The target is cytidylate kinase from Peptoniphilaceae: MLGNANVSNDVIYTIDREHGTGAFEIASILGKKLNIEVYDEDIIELKTLESQVDPSNVKKDDTFLQGTVYDLYRENYSYSQEDITSNDAQFLANSKTIRDLAKKGSCIMMGKCTNYVLSTGKIFNVFLTAPEEYRLEKIKNRYKYDNAKAKNEVQKIDARRRNHYQKYTTGQWGYSSDYDITIDVSKFSVQDVANIILRASELKKY

The starting design is an 81-residue minibinder: MLEKIMSIISRIYAADGADPYERRAALKLAIKAMKEIEAAKGDKKKINAILAKFEAEVKELRKAQKEAKKNGEPSPGTSDD

Folding the sequences together gives this model.
Amino acid sequence: MLGNANVSNDVIYTIDREHGTGAFEIASILGKKLNIEVYDEDIIELKTLESQVDPSNVKKDDTFLQGTVYDLYRENYSYSQEDITSNDAQFLANSKTIRDLAKKGSCIMMGKCTNYVLSTGKIFNVFLTAPEEYRLEKIKNRYKYDNAKAKNEVQKIDARRRNHYQKYTTGQWGYSSDYDITIDVSKFSVQDVANIILRASELKKY
Amino acid sequence: MLEKIMSIISRIYAADGADPYERRAALKLAIKAMKEIEAAKGDKKKINAILAKFEAEVKELRKAQKEAKKNGEPSPGTSDD
């Protein structure tokens, strides 16, 4: 029997990645194949900020606009607020956004510990990697960087992603058993990576 | 408010054949603008000034992207994967 072209409308894809893997392009191709939205880190951040500056929320409670993050803290933590930093508040606010987006239906979410934050439902978790040399060449060619700048950017962005993940999950960023599939993208075309993710998500027992 | 910000980006990028990375680069400016709007605590004069500044910054980013492409140079604002 041929596979049904009707891809699951309720699978949530999380894609985390090393810098220089072309992950946004791969996510975009997958999103087109599935006819679902891609929420990169910046879109998640913008949607979190929208919940804090919505004029209807301002009219409900003057304190709400100023304390939106603190209200999310109280919702998620029942006692001391002095244990909460601005970065922790931002993580909790983003986590609520991520869960709210997942409730709306199938989508792709990039980074932001989404593989950890989404713990229930049909979730397919991906990590994209490649050898450093491949990633350096990709960054150099895309942005016309020299070797030193490309290496500095790759190291800086990977460190930022690693530090954020390990702080909030207490796990190891890119640890293979935290994901359903890890793909070395240097071995495949971007189209084939998207097809591998799609097919693997169809085969997973949820 | 996010709808206003996204519509400014869409209008500036609509006619241009910008690649997805170029359009995505404007999101960093949108995040900055939204944080400033949140800090403005509903002051309509401050919010209007922030929106005007944001639009000017996006127009300048788009102009710089076009100049870089014409010159074969790196596209500004597109460093995130």
């Amino acid at each position: 029997m041929l596979g049904n072209a009707n891809v699951s409308n309720d699978v949530i894809y999380t894609i985390d990645r090393e810098h220089g893997t072309g992950a946004f392009e791969i996510a975009s191709i997958l999103g087109k194949k599935l006819n679902i939205e891609v929420y990169d880190e910046d879109i998640i951040e913008l949607k979190t900020l929208e919940s804090q500056v919505d004029p209807s929320n301002v009219k409900k409670d003057d304190t709400f606009l100023q304390g939106t993050v603190y209200d999310l803290y109280r919702e998620n933590y029942s006692y001391s607020q002095e244990d909460i930093t601005s970065n922790d508040a931002q993580f909790l606010a983003n986590s609520k956004t991520i869960r709210d987006l997942a409730k709306k239906g199938s989508c792709i979410m990039m980074g932001k510990c989404t593989n950890y934050v989404l713990s229930t439902g049909k979730i397919f978790n991906v990590f994209l990697t490649a050898p450093e040399e491949y990633r350096l060449e990709k960054i150099k060619n895309r942005y016309k960087y020299d070797n030193a700048k490309a290496k500095n950017e790759v190291q800086k962005i990977d460190a930022r992603r690693r530090n954020h993940y390990q702080k909030y999950t207490t796990g190891q960023w890119g640890y293979s058993s935290d994901y359903d599939i890890t793909i070395d993208v240097s071995k495949f075309s971007v189209q084939d990576v998207a097809n591998i993710i799609l097919r693997a998500s169809e085969l997973k027992k949820y | 408010m996010l709808e206003k910000i996204m519509s400014i980006i869409s209008r500036i990028y609509a006619a241009d054949g910008a690649d997805p990375y170029e359009r995505r680069a404007a999101l960093k400016l949108a995040i900055k603008a939204m944080k400033e709007i949140e800090a403005a605590k509903g002051d309509k004069k401050k919010i209007n000034a922030i929106l005007a500044k944001f639009e000017a910054e996006v127009k300048e980013l788009r102009k710089a992207q076009k100049e870089a492409k014409k010159n074969g140079e790196p596209s500004p604002g597109t460093s995130d994967d």

The site centres on a helical stretch of the target running from E41 to V53, where acidic residues mix with hydrophobic ones such as I43, L46 and L49. Nearby are F24, D40 and a pocket bordered by H19, R142, Y143 and R161. The binder lays its second helix along the helical stretch, adds L2 from its first helix, and reaches toward the pocket with its C-terminal loop. Every structure here is a computer model, and every verdict on whether a swap helps, hurts or leaves binding alone is computed rather than measured.

## Position 38: glutamate to leucine

E38L, in the binder's second helix, ranks better than the starting design. The glutamate only grazes the target's Q52 and V53, whereas leucine settles against both, and the binder's M1 also makes contact with V53. A nonpolar side chain probably suits the valine better than a carboxylate does. This mutant becomes the working design.

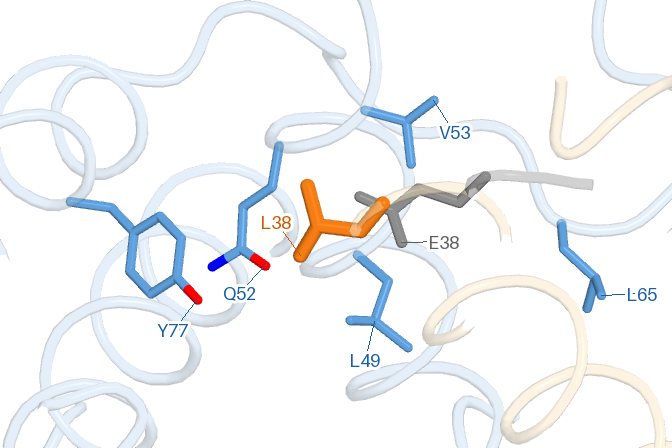
E38L beside the target's L49, Q52, V53, L65 and Y77, with the old side chain in gray, the new one in orange and target residues in blue. Only one of the repeated predictions is pictured each time, with dashes for its possible hydrogen bonds; the text counts only contacts that most of the models share.

## Position 10: serine to glutamate

With S10E, in the first helix, the mutant scores above the working design. Neither side chain holds a steady contact with the target, so there is no direct explanation. Far away in the binder's tail, P74 lets go of the target's Y143, while S75 comes to rest against it and forms a backbone-to-backbone hydrogen bond. That rearrangement may contribute, and the swap is carried forward.

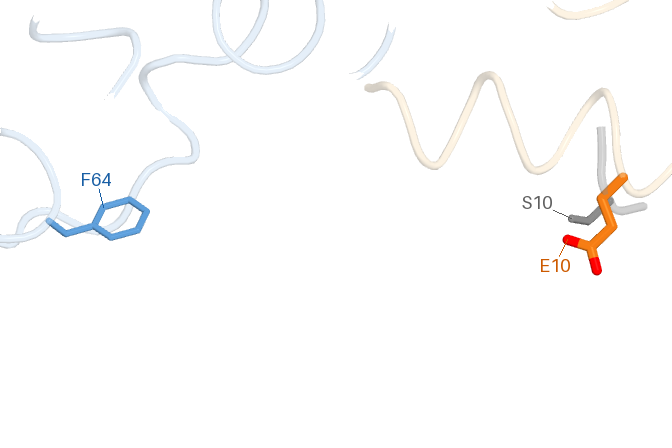
S10E, shown with the target's F64.

## Position 28: lysine to aspartate

K28D ranks worse than the working design. From the second helix, the lysine lies against the target's D42 and forms a salt bridge with it. Aspartate puts a negative charge beside that same carboxylate, likely turning attraction into repulsion. K28 stays.

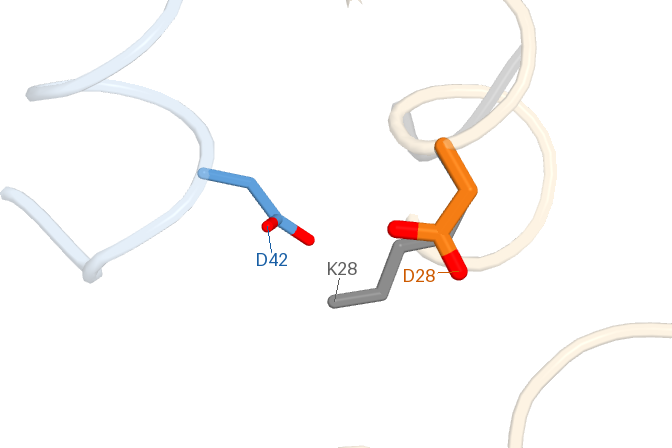
K28D next to the target's D42.

## Position 2: leucine to aspartate

The L2D mutant scores far below the working design. At the start of the first helix, leucine nestles against the target's L46, K47 and E50, while aspartate keeps no lasting contact. A short, charged side chain seems a poor substitute for a hydrophobic one on this patch, especially with the acidic E50 nearby. The swap is dropped.

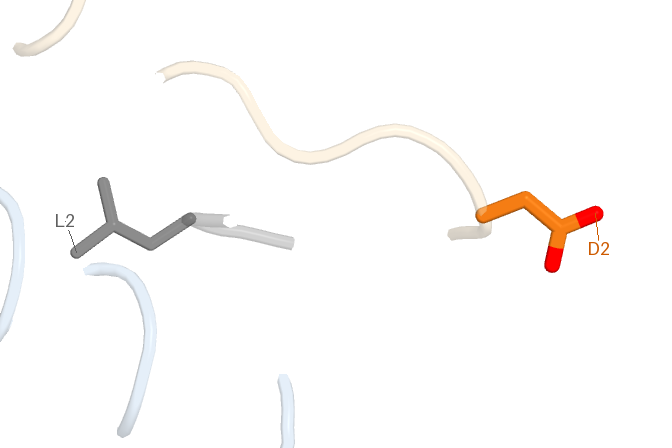
L2D, with the old binder laid onto the new pose and no target residue close enough to draw.

## Position 31: isoleucine to methionine

I31M is far inferior by the score. Both side chains reach from the second helix to the target's D42, E45 and L46, so the contacts do not explain the drop. One possibility is that the longer, more flexible methionine fits the space less well than branched isoleucine. The binder's P20 gains a contact with the target's F24, but the working design keeps I31.

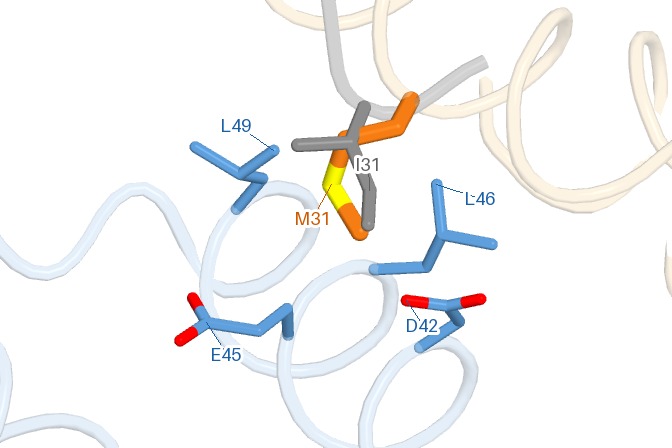
I31M among the target's D42, E45, L46 and L49.

## Position 1: methionine to phenylalanine

Swapping the binder's first residue, M1F, gives a mutant that ranks worse. Methionine by now only brushes the target's V53, and the aromatic ring sits more fully against it. In the tail, T78 also meets the target's Y143. These added contacts leave the decline unexplained, a reminder that more contact need not mean stronger predicted binding. M1 is retained.

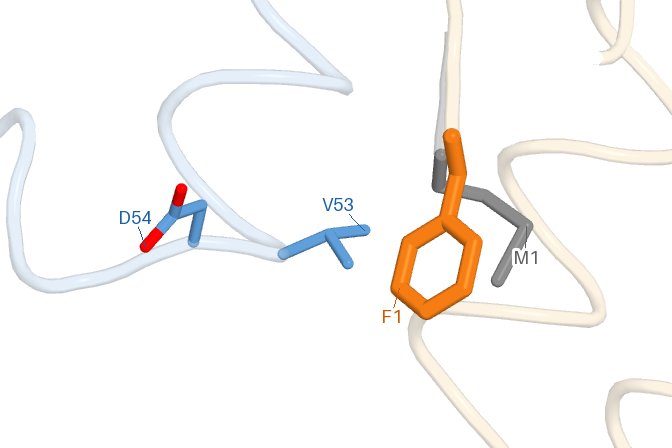
M1F near the target's V53 and D54.

## Position 30: alanine to lysine

A30K, in the second helix, ranks far worse. Alanine sits against the target's L46. Lysine keeps that contact and adds a salt bridge to E50, but the pose shifts. The binder's L2 loses L46, K47 and E50, and its E10 ends up near the like-charged E50. The long side chain probably crowds the patch that L2 occupies, at a cost that new salt bridges, including one from K35 to the target's E45, do not repay. Alanine stays.

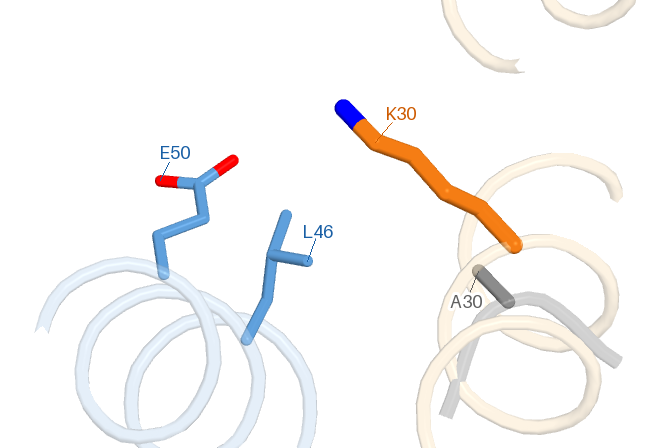
A30K with the target's L46 and E50.

## Position 19: aspartate to asparagine

D19N, in the loop before the second helix, scores about level with the working design. The aspartate forms a salt bridge with the target's R142 in the starting model, but hardly reaches it in the working design. Asparagine has no stable contact at all. The charge appears to contribute little here, and the working design is unchanged.

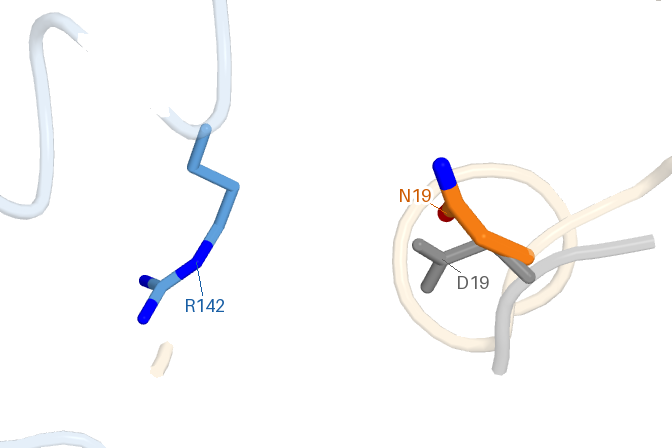
D19N near the target's R142.

## Position 24: arginine to histidine

The R24H mutant is inferior by the score. Early in the second helix, arginine lies against the target's F24 and forms a salt bridge with D40. Histidine touches D40 and hydrogen bonds to both D40 and D42, but gives up the salt bridge and leaves F24 to the binder's P20. The tail's S75 also loses Y143. Arginine's reach and positive charge probably serve this spot better, and it remains.

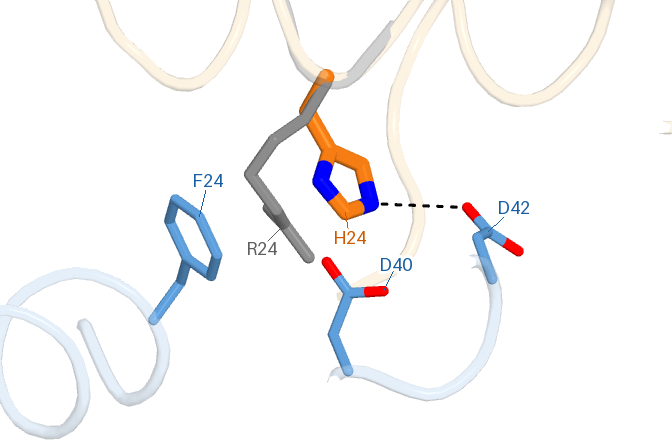
R24H with the target's F24, D40 and D42.

## Position 2: leucine to isoleucine

L2I scores far below the working design. Isoleucine touches the same target residues as leucine, L46, K47 and E50, and its backbone hydrogen bonds to E50. The visible losses are in the distant tail, where S75 leaves the target's Y143 and D81 loses a hydrogen bond to the backbone of G20. The local contacts do not account for so large a drop. Taken with L2D, the result suggests that leucine's shape matters as well as its hydrophobicity, and L2 is kept.

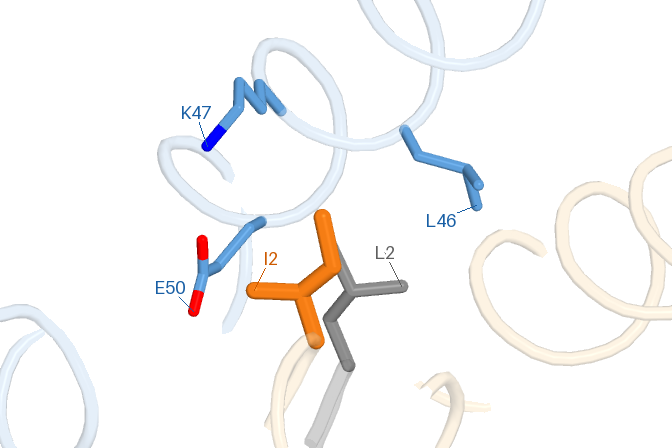
L2I against the target's L46, K47 and E50.

## Position 35: lysine to arginine

K35R ranks better than the working design. Lysine, on the second helix, rests against the target's L49. Arginine preserves that contact and adds a salt bridge to E45, presumably because its longer side chain can reach the carboxylate without leaving the leucine. R35 joins L38 and E10 in the working design.

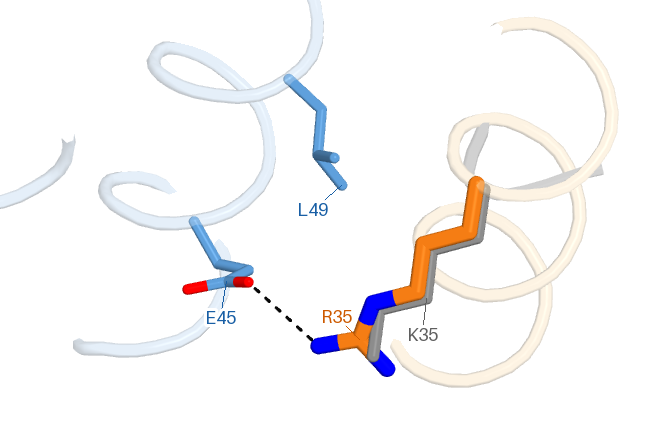
K35R beside the target's E45 and L49.

## Position 81: aspartate to tryptophan

D81W, at the binder's C-terminus, scores below the working design. Aspartate forms a salt bridge with the target's R161 and a backbone hydrogen bond to R17. Tryptophan instead lies against G20, G22 and R142, with its backbone bonded to H19. Further up the tail, P74 replaces S75 against the target's Y143, and S79 loses a hydrogen bond to H19. This arginine-rich pocket seems to prefer a small acid to a bulky ring, and D81 stays.

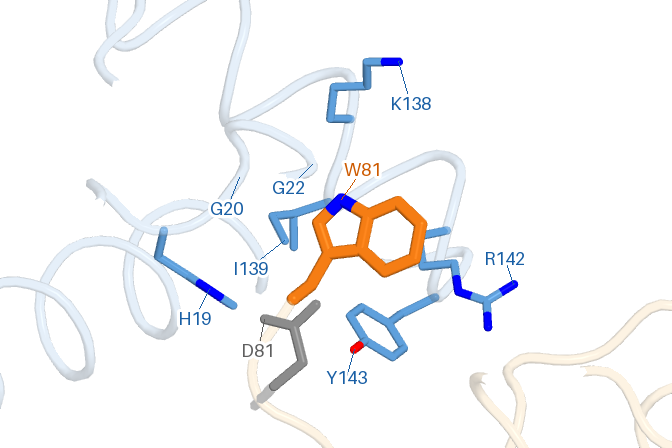
D81W, with the old binder laid onto the new pose, among the target's H19, G20, G22, K138, I139, R142 and Y143.

## Position 79: serine to glycine

With S79G, the mutant ranks worse. This tail serine hydrogen bonds to the target's H19 and E153 through both backbone and side chain, and tucks against Y143 and Y145. Glycine retains only a faint touch on Y143. Removing the hydroxyl and loosening the backbone probably costs the tail an anchor, and the swap is set aside.

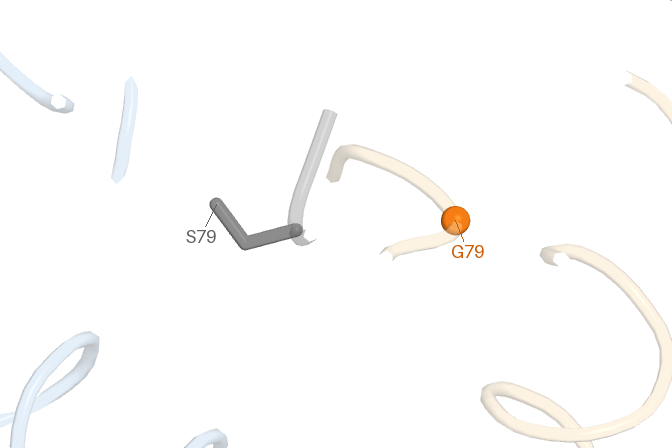
S79G, with the old binder laid onto the new pose and no target residue within drawing range.

## Position 74: proline to arginine

P74R is inferior to the working design by the score. Proline sits against the target's K144 and Y145, whereas arginine contacts Y143. The binder's S75 loses its hold on Y143 and S79 loses a hydrogen bond to H19, although L27 gains a contact with L46. Proline's rigid ring may help position the tail, and a positive charge may be unwelcome near the target's R142 and K144. P74 remains.

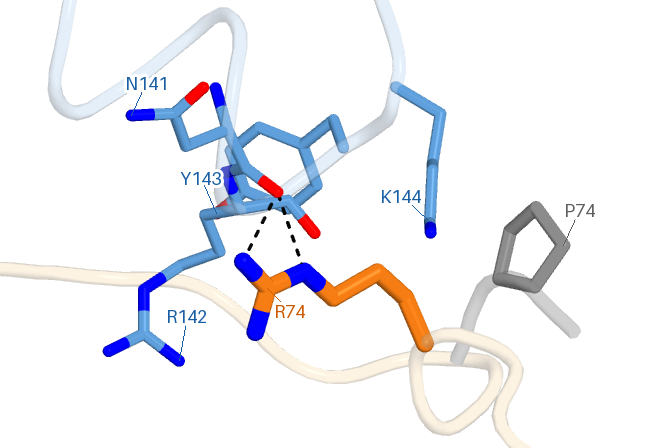
P74R, with the old binder laid onto the new pose, alongside the target's N141, R142, Y143 and K144.

## Position 31: isoleucine to valine

The I31V mutant scores below the working design. Valine still meets the target's D42, E45 and L46, but being one carbon smaller, it may fill the space less completely. The tail also loses the S75 contacts with Y143 and an S79 hydrogen bond to H19, so the cause may not be purely local. Isoleucine outranks both methionine and valine, and is kept.

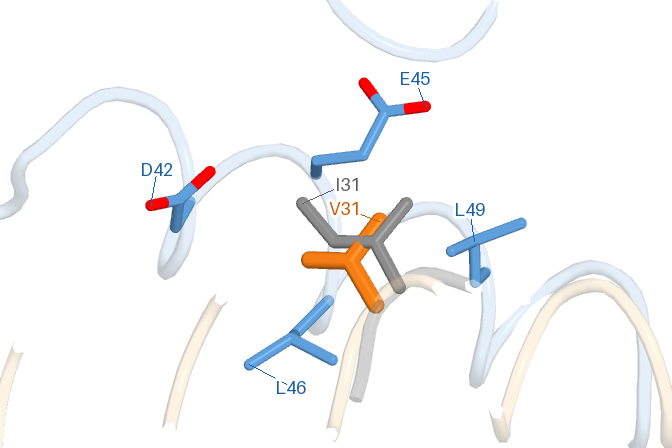
I31V among the target's D42, E45, L46 and L49.

## What this target wants

The best design carries S10E, K35R and E38L. It ranks far better than the start, and its interface is predicted with confidence.

Its sequence is: MLEKIMSIIERIYAADGADPYERRAALKLAIKAMREILAAKGDKKKINAILAKFEAEVKELRKAQKEAKKNGEPSPGTSDD

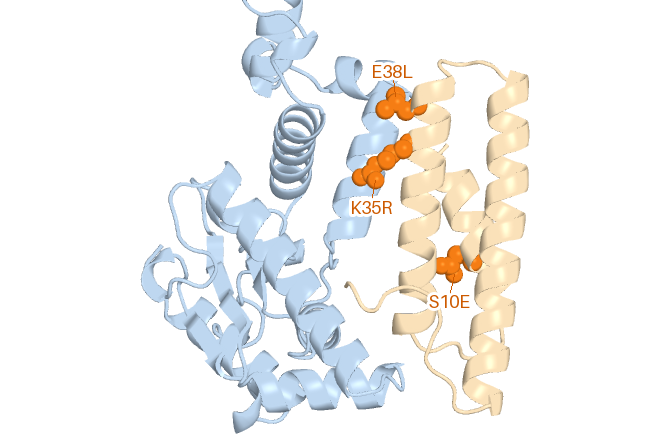
The final complex, with the target in pale blue, the binder in pale orange and the side chains that differ from the start as orange spheres.

The predictions favor closely fitted hydrophobic side chains along the target's helical stretch. The binder's L2, A30, I31 and M34 gather around the target's L46, and L38 covers Q52 and V53. Shape appears to count, with leucine preferred at position 2, isoleucine at 31 and a small residue at 30.

Beside this core, the models favor long, positive side chains facing the target's acids: R24 to D40, K28 to D42 and R35 to E45. In the tail, they favor proline at 74 against K144 and Y145, serine at 79 bonded to H19 and E153, and aspartate at 81 paired with R161. Glutamate is preferred to serine at position 10, despite having no steady contact of its own.

The predictions argue against an acid at 2 or 28, a long side chain at 30, an aromatic ring at 1 or 81, and even conservative swaps at 2 and 31. A new salt bridge looks most useful when it leaves the existing hydrophobic contacts in place.